Engineer: What surface does the binder cover on YwqN, the putative NAD(P)H-dependent FMN-containing oxidoreductase from Bacillaceae?

Analyst: An exposed strand edge, its neighbouring helices and the C-terminal tail. Every structure and binding outcome here is computed rather than measured.

Engineer: The target sequence is MNVVVIHGSTRKNGNTEYLTYQAVPKNEGTHIYLRDYRITPIIDQRHEEGGFTPADDDMGKLAHIMLQHDILLFSTPIYWYSMSGPMKTFIDRWSQIMRDPKFPHFREELKKKTAYLIAVGGDHPAIKGLPLVQQFQYICQFFDMTFGGYVIGTANKPGQIIHDQTALHAASMLLKKPEN

The 63-residue starting minibinder is DIIEYLVNSDEIILFGKKYKLIKKKEKSKNYPGYAVQQWGDTLYIRFFNEKGEQTLKKTFEKI

Predicted starting complex, target first:
Amino acid sequence: MNVVVIHGSTRKNGNTEYLTYQAVPKNEGTHIYLRDYRITPIIDQRHEEGGFTPADDDMGKLAHIMLQHDILLFSTPIYWYSMSGPMKTFIDRWSQIMRDPKFPHFREELKKKTAYLIAVGGDHPAIKGLPLVQQFQYICQFFDMTFGGYVIGTANKPGQIIHDQTALHAASMLLKKPEN
Amino acid sequence: DIIEYLVNSDEIILFGKKYKLIKKKEKSKNYPGYAVQQWGDTLYIRFFNEKGEQTLKKTFEKI
């Protein structure tokens, strides 16, 4: 099964990316860094005559790549107990993509996929990161996607994730078939 | 406490679905961290000590 990692991290080589690379090494799978692409925020036109205005940005390309993979690994720092701005902007645009004639099978294709979440926060994220996990569970539920699991790591300052050995080992096992 | 709930419960509600414990393997009673994995209708919850060694594995089946 092929995997795409959708990185909502806002800086290169931070704690969240490091933890995520334990699940899918940087040189394996497909890695999308949302910060490297232009995604305009959604303007909700679903009830306007003619529907959504086509956007001249990178969203269509990224949606196409995402739909070609069986496993979606969402990787985000916990910002204000939620996903990062880039991640939120990308997912918000799904409201447009699911109504876009260029993506007539968007819901049908997402239904076939399994999603995972890796998140890192500095403020008691084992508990305070759970609202973010629940948000992803509801997103998956809306599209009849399987939510396969999650890992929450603890780090505040740059580089601190290496001290969360529990999270590092959990991430390395997240996408692997469970052993008996 | 989410960890205490997952460690001590024989039936859980997670992701809006109900699960019943079908298997448990315990190596020690030290559970500072955990990971959740789903495989079909089976839910695996692994618990780890501070060194990242697995200390408890619980297997649940959707009901």

Verdict on V36I with K51L?

Analyst: Detrimental, by prediction. Binder V36 pairs its backbone with target Y150 and rests against it, while loop residue K51 only grazes target Q165 and H169. The variant has no reliable pose, so neither mutation can be singled out, and both are dropped.

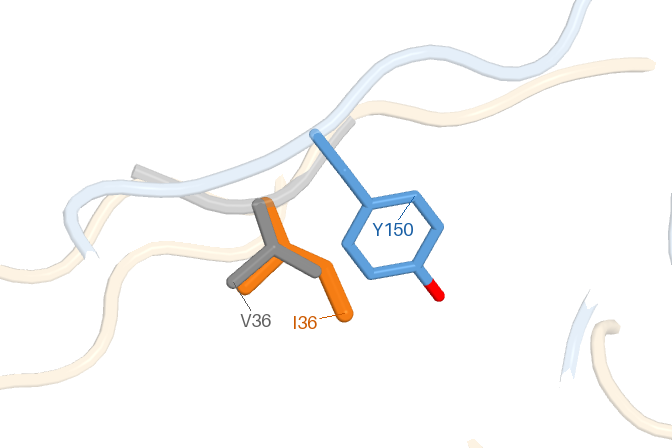
V36I beside target Y150, with old side chains gray, new ones orange and target residues blue. Throughout, dashed lines are the polar contacts of just the one model drawn; the text goes by what most predictions agree on, which may be fewer bonds.

Engineer: What does Y34K with F48L do to binding?

Analyst: Decline, as modelled. Binder Y34 hydrogen-bonds and packs with target Y150, and binder F48 lies against target T166 and A170. Losing both rings plausibly removes useful packing, but the new pose is uncertain. Both aromatics stay.

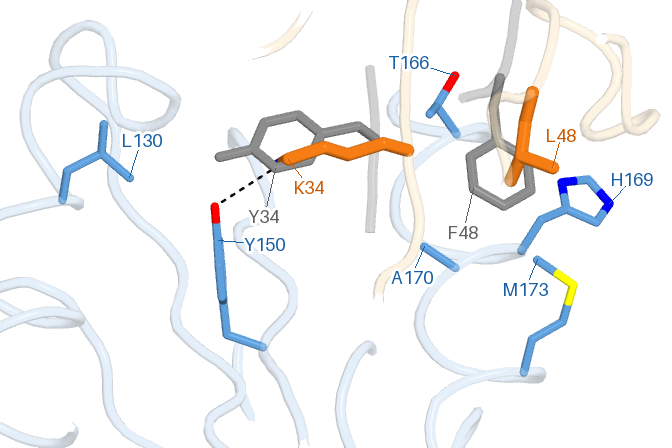
F48L and Y34K with target Y150, T166, A170 and M173.

Engineer: Is F15Y with G52T favourable or unfavourable?

Analyst: Unfavourable, the prediction says. Binder loop residue F15 nestles against target Q137, F147 and Y150, whereas G52 only brushes the helix around target T166. An added hydroxyl may suit that largely aromatic patch poorly, though no dependable pose confirms it. Neither is kept.

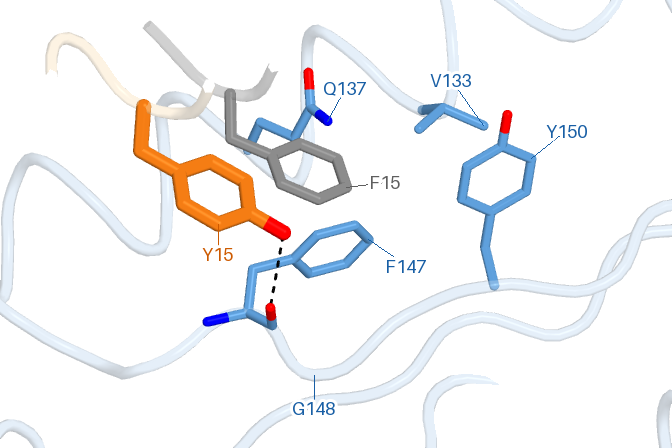
F15Y among target V133, Q137, F147 and Y150.

Engineer: True or false: F48Y strengthens binding.

Analyst: False; predicted binding gets weaker. The only addition is a hydroxyl on the ring covering target T166 and A170, and the binder no longer docks convincingly. Perhaps there is no room or partner for it. F48 stays.

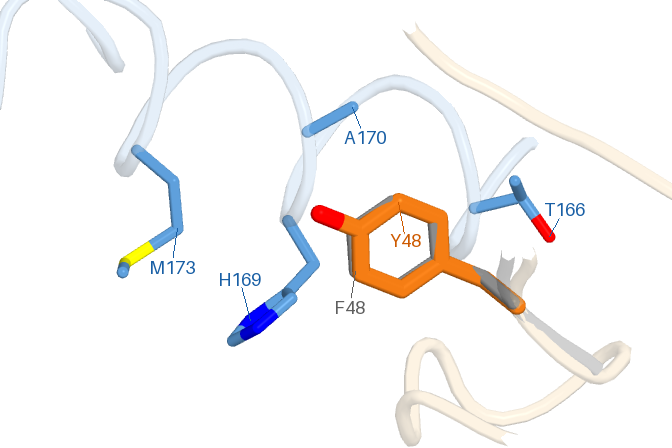
F48Y beside target T166, H169, A170 and M173.

Engineer: Verdict on A35L?

Analyst: Predicted to be beneficial. On the binder's pairing strand, alanine reaches only target A170; leucine also reaches M173 and L174, apparently filling out a hydrophobic patch. Binder P32 gains contact with target T166, and binder Q38 a hydrogen bond to the target F147 backbone. This becomes the best design so far.

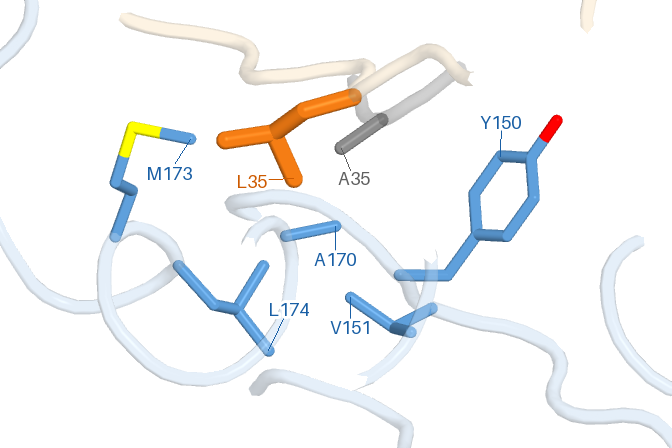
A35L against target A170, M173 and L174.

Engineer: A verdict on P32T with K57E?

Analyst: Decline, in the model. T32 barely reaches target T166, where proline packs. Binder K57 hydrogen-bonds to the target E179 backbone, but E57 finds no lasting partner, possibly because the acidic tail repels it. Both are discarded.

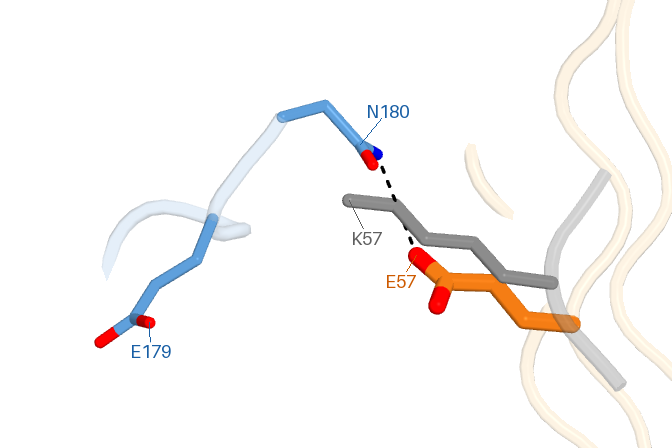
K57E near target E179 and N180.

Engineer: Is Q37L with R46Q favourable or unfavourable?

Analyst: Strongly unfavourable, as computed. Binder Q37 hydrogen-bonds to the backbone of target M173, L174 and K176, which a leucine side chain cannot do. R46 only skims target M173, so Q37L is the likelier cause, but the mutations come together and the pose is unreliable. Neither carries forward.

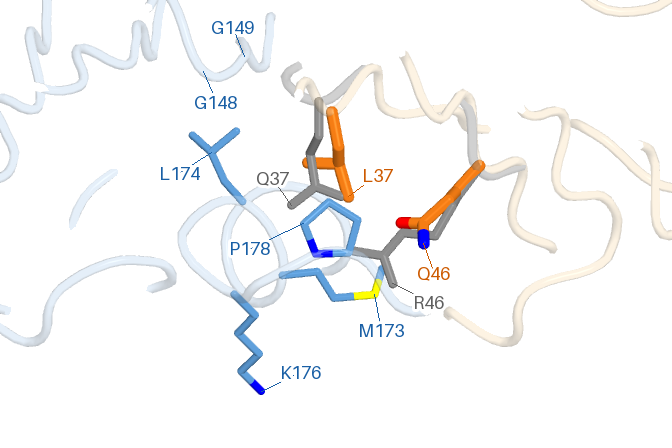
Q37L and R46Q, laid onto the earlier pose, near target M173, L174, K176 and P178.

Engineer: True or false: K23Y with Y44Q strengthens binding.

Analyst: False; predicted binding is essentially unchanged. Binder position 23 hardly engages the target either way. Q44 trades tyrosine's packing on target P178 and hydrogen bond to N180 for a bond to the E179 backbone, while binder R46 gains a salt bridge to E179. Gains and losses seem to cancel, and the A35L design stands.

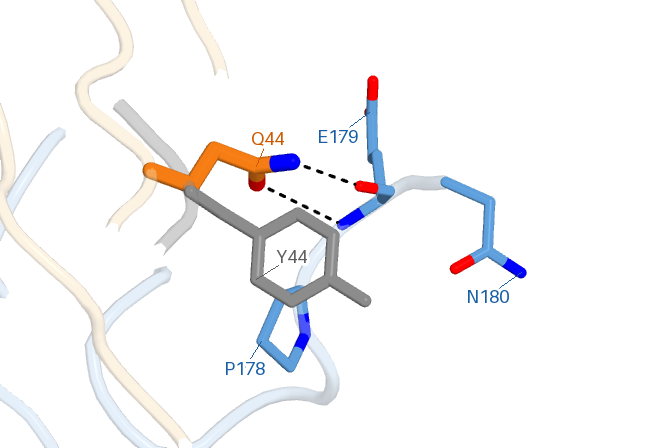
Y44Q beside target P178, E179 and N180.

Engineer: Verdict on F15K with F48R?

Analyst: Highly detrimental, by prediction. Binder F15 covers target V133, Q137, F147 and Y150, and F48 covers T166, A170 and M173. Charges on two largely nonpolar patches are probably costly, and no trustworthy pose emerges. Both phenylalanines remain.

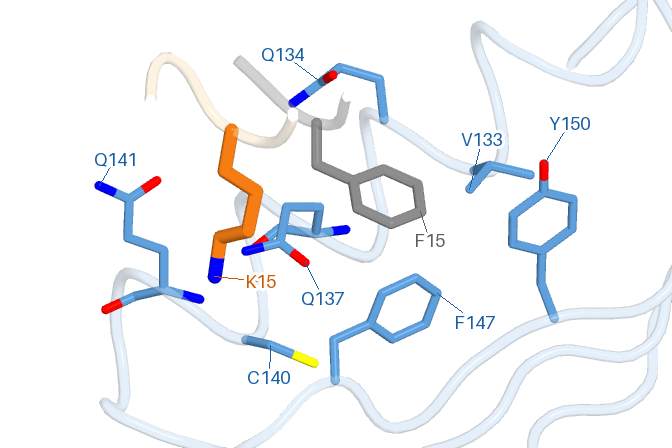
F15K, laid onto the earlier pose, among target V133, Q137, F147 and Y150.

Engineer: Sum up Q38I with Y44F.

Analyst: Decline, computationally. Binder I38 keeps the backbone pairing with target G148 but loses glutamine's bond to the F147 backbone. F44 still sits on target P178 but loses the bond to N180. Either polar loss could matter, and both mutations are dropped.

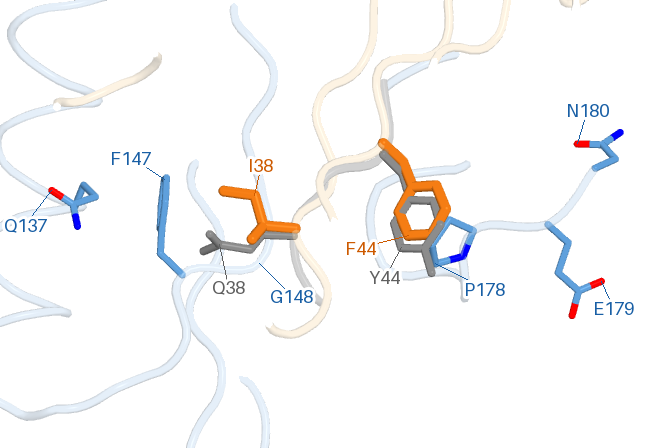
Q38I and Y44F with target F147, G148, P178 and N180.

Engineer: Is Y34F favourable or unfavourable?

Analyst: Unfavourable, as modelled. Without its hydroxyl, the binder's ring loses the hydrogen bond to target Y150 and makes only glancing contact. That bond may hold the ring in place, so Y34 stays.

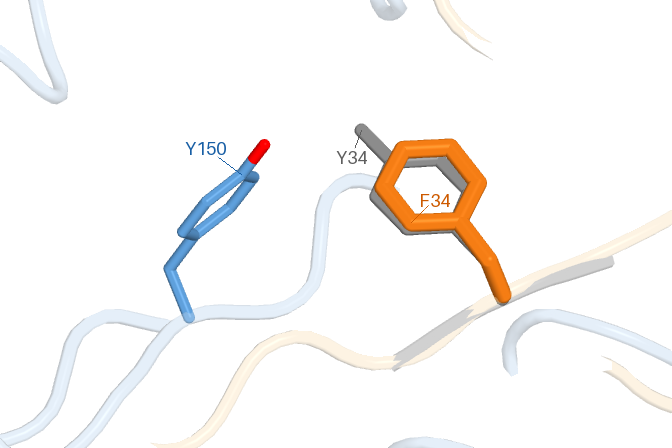
Y34F beside target Y150.

Engineer: True or false: P32K with W39K strengthens binding.

Analyst: True, predicted binding improves greatly. Binder W39 lies on target K177 and P178; K39 instead forms a salt bridge with E179. Binder R46 and K57 gain bonds to the target P178 backbone, while K32 barely meets T166. A better grip on the acidic tail is the likely reason, though W39K is not isolated. Both join the best design so far.

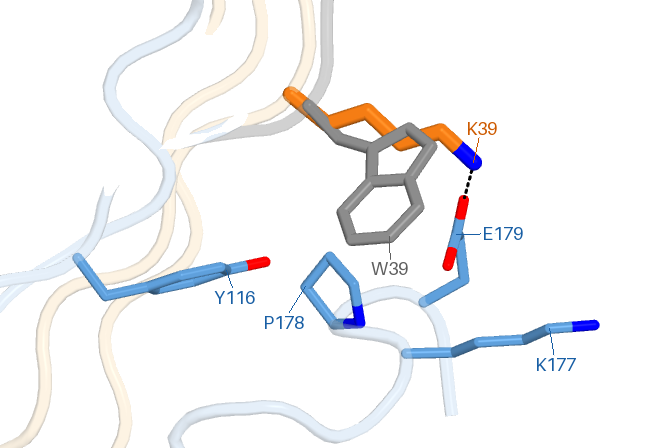
W39K near target K177, P178 and E179.

Engineer: Verdict on F15L with Y44R?

Analyst: Predicted to be detrimental. Binder L15 keeps contact with target L130, V133 and Q134, adds Q137 and a backbone bond to Q134, but loses Y150. R44 touches target P178 and E179 just as tyrosine does. The lost aromatic contact may matter, but the contacts don't settle it. Neither is retained.

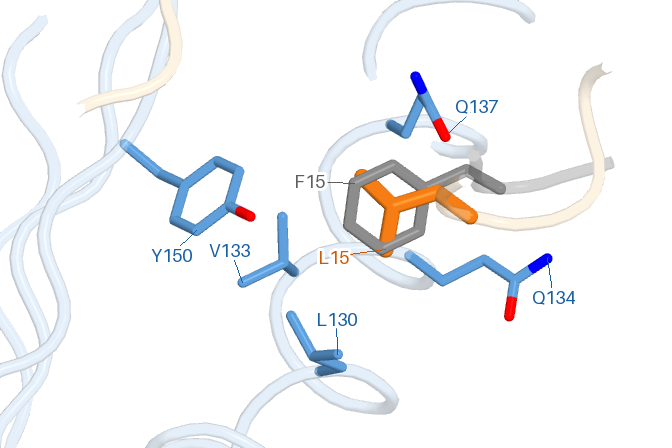
F15L among target L130, V133, Q134, Q137 and Y150.

Engineer: And G16N with Q38N?

Analyst: Improvement, by prediction. Binder G16 only grazes target Q134, whereas N16 hydrogen-bonds to Y138. N38 keeps the pairing with target G148 and restores the bond to the F147 backbone, which Q38 has by now lost. Binder F15 also regains target Q137 and F147. Either amide could be responsible, and both enter the best design so far.

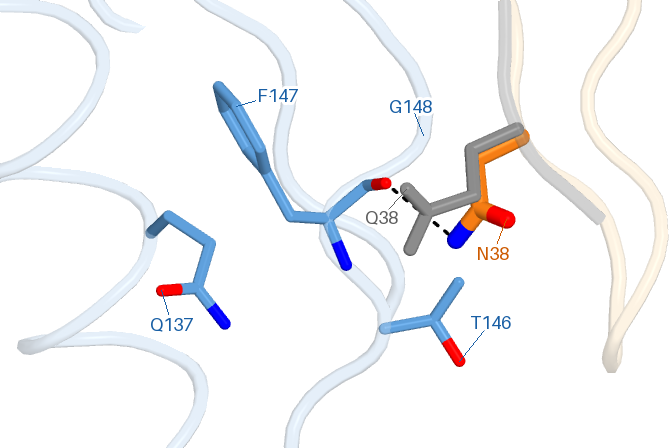
Q38N beside target Q137, T146, F147 and G148.

Engineer: Is Y34I with V36F favourable or unfavourable?

Analyst: Very unfavourable, as computed. Binder I34 loses target Y150, and F36 touches it without the backbone pairing. Binder I2, F15 and N16 also lose contacts, suggesting that the interface shifts. Both mutations are dropped.

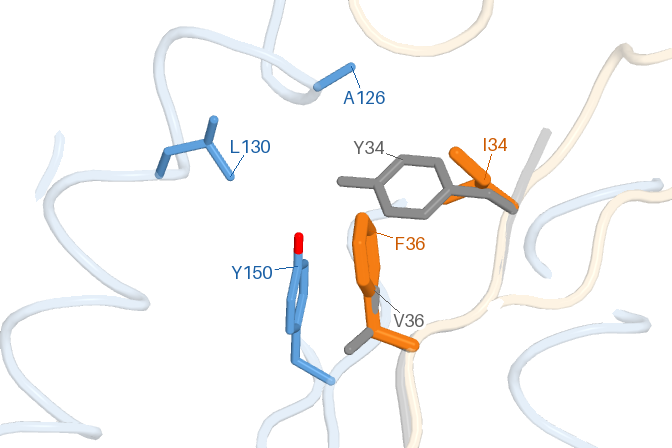
V36F and Y34I with target A126, L130 and Y150.

Engineer: True or false: V36Q strengthens binding.

Analyst: False; modelled binding gets weaker. Q36 also touches target Y150 without pairing backbones, and binder N38 loses its bond to target F147. Valine's compact, strand-favouring shape probably keeps the strands aligned, so it stays.

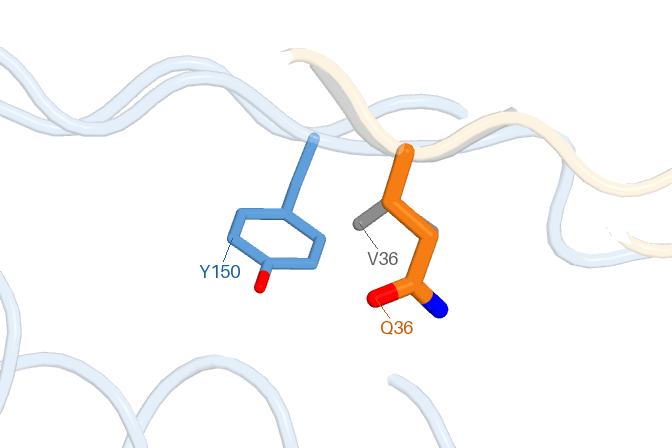
V36Q beside target Y150.

Engineer: Which design is best overall?

Analyst: The one carrying G16N, P32K, A35L, Q38N and W39K, predicted to bind far better than the start, with a confidently modelled interface: DIIEYLVNSDEIILFNKKYKLIKKKEKSKNYKGYLVQNKGDTLYIRFFNEKGEQTLKKTFEKI

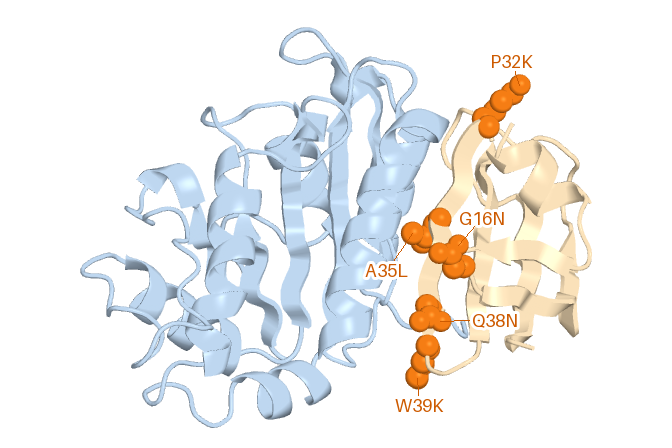
The final complex, with the target pale blue, the binder pale orange and changed side chains as orange spheres.

Engineer: What does this target want from a binder?

Analyst: The predictions favor a strand paired with target G148 and Y150, with valine at binder position 36, tyrosine's hydroxyl at 34 and leucine at 35 against target A170, M173 and L174. Phenylalanines at binder positions 15 and 48 cover the flanking nonpolar patches. Amides at 16, 37 and 38 supply hydrogen bonds, while K39, Y44, R46 and K57 hold the target's tail around P178 and E179.

They disfavor larger residues at binder position 36, phenylalanine at 34 and tyrosine at 48. On the weaker evidence of paired mutations, they also discourage charges at 15 or 48, nonpolar residues at 37 or 38, and an acid facing the tail.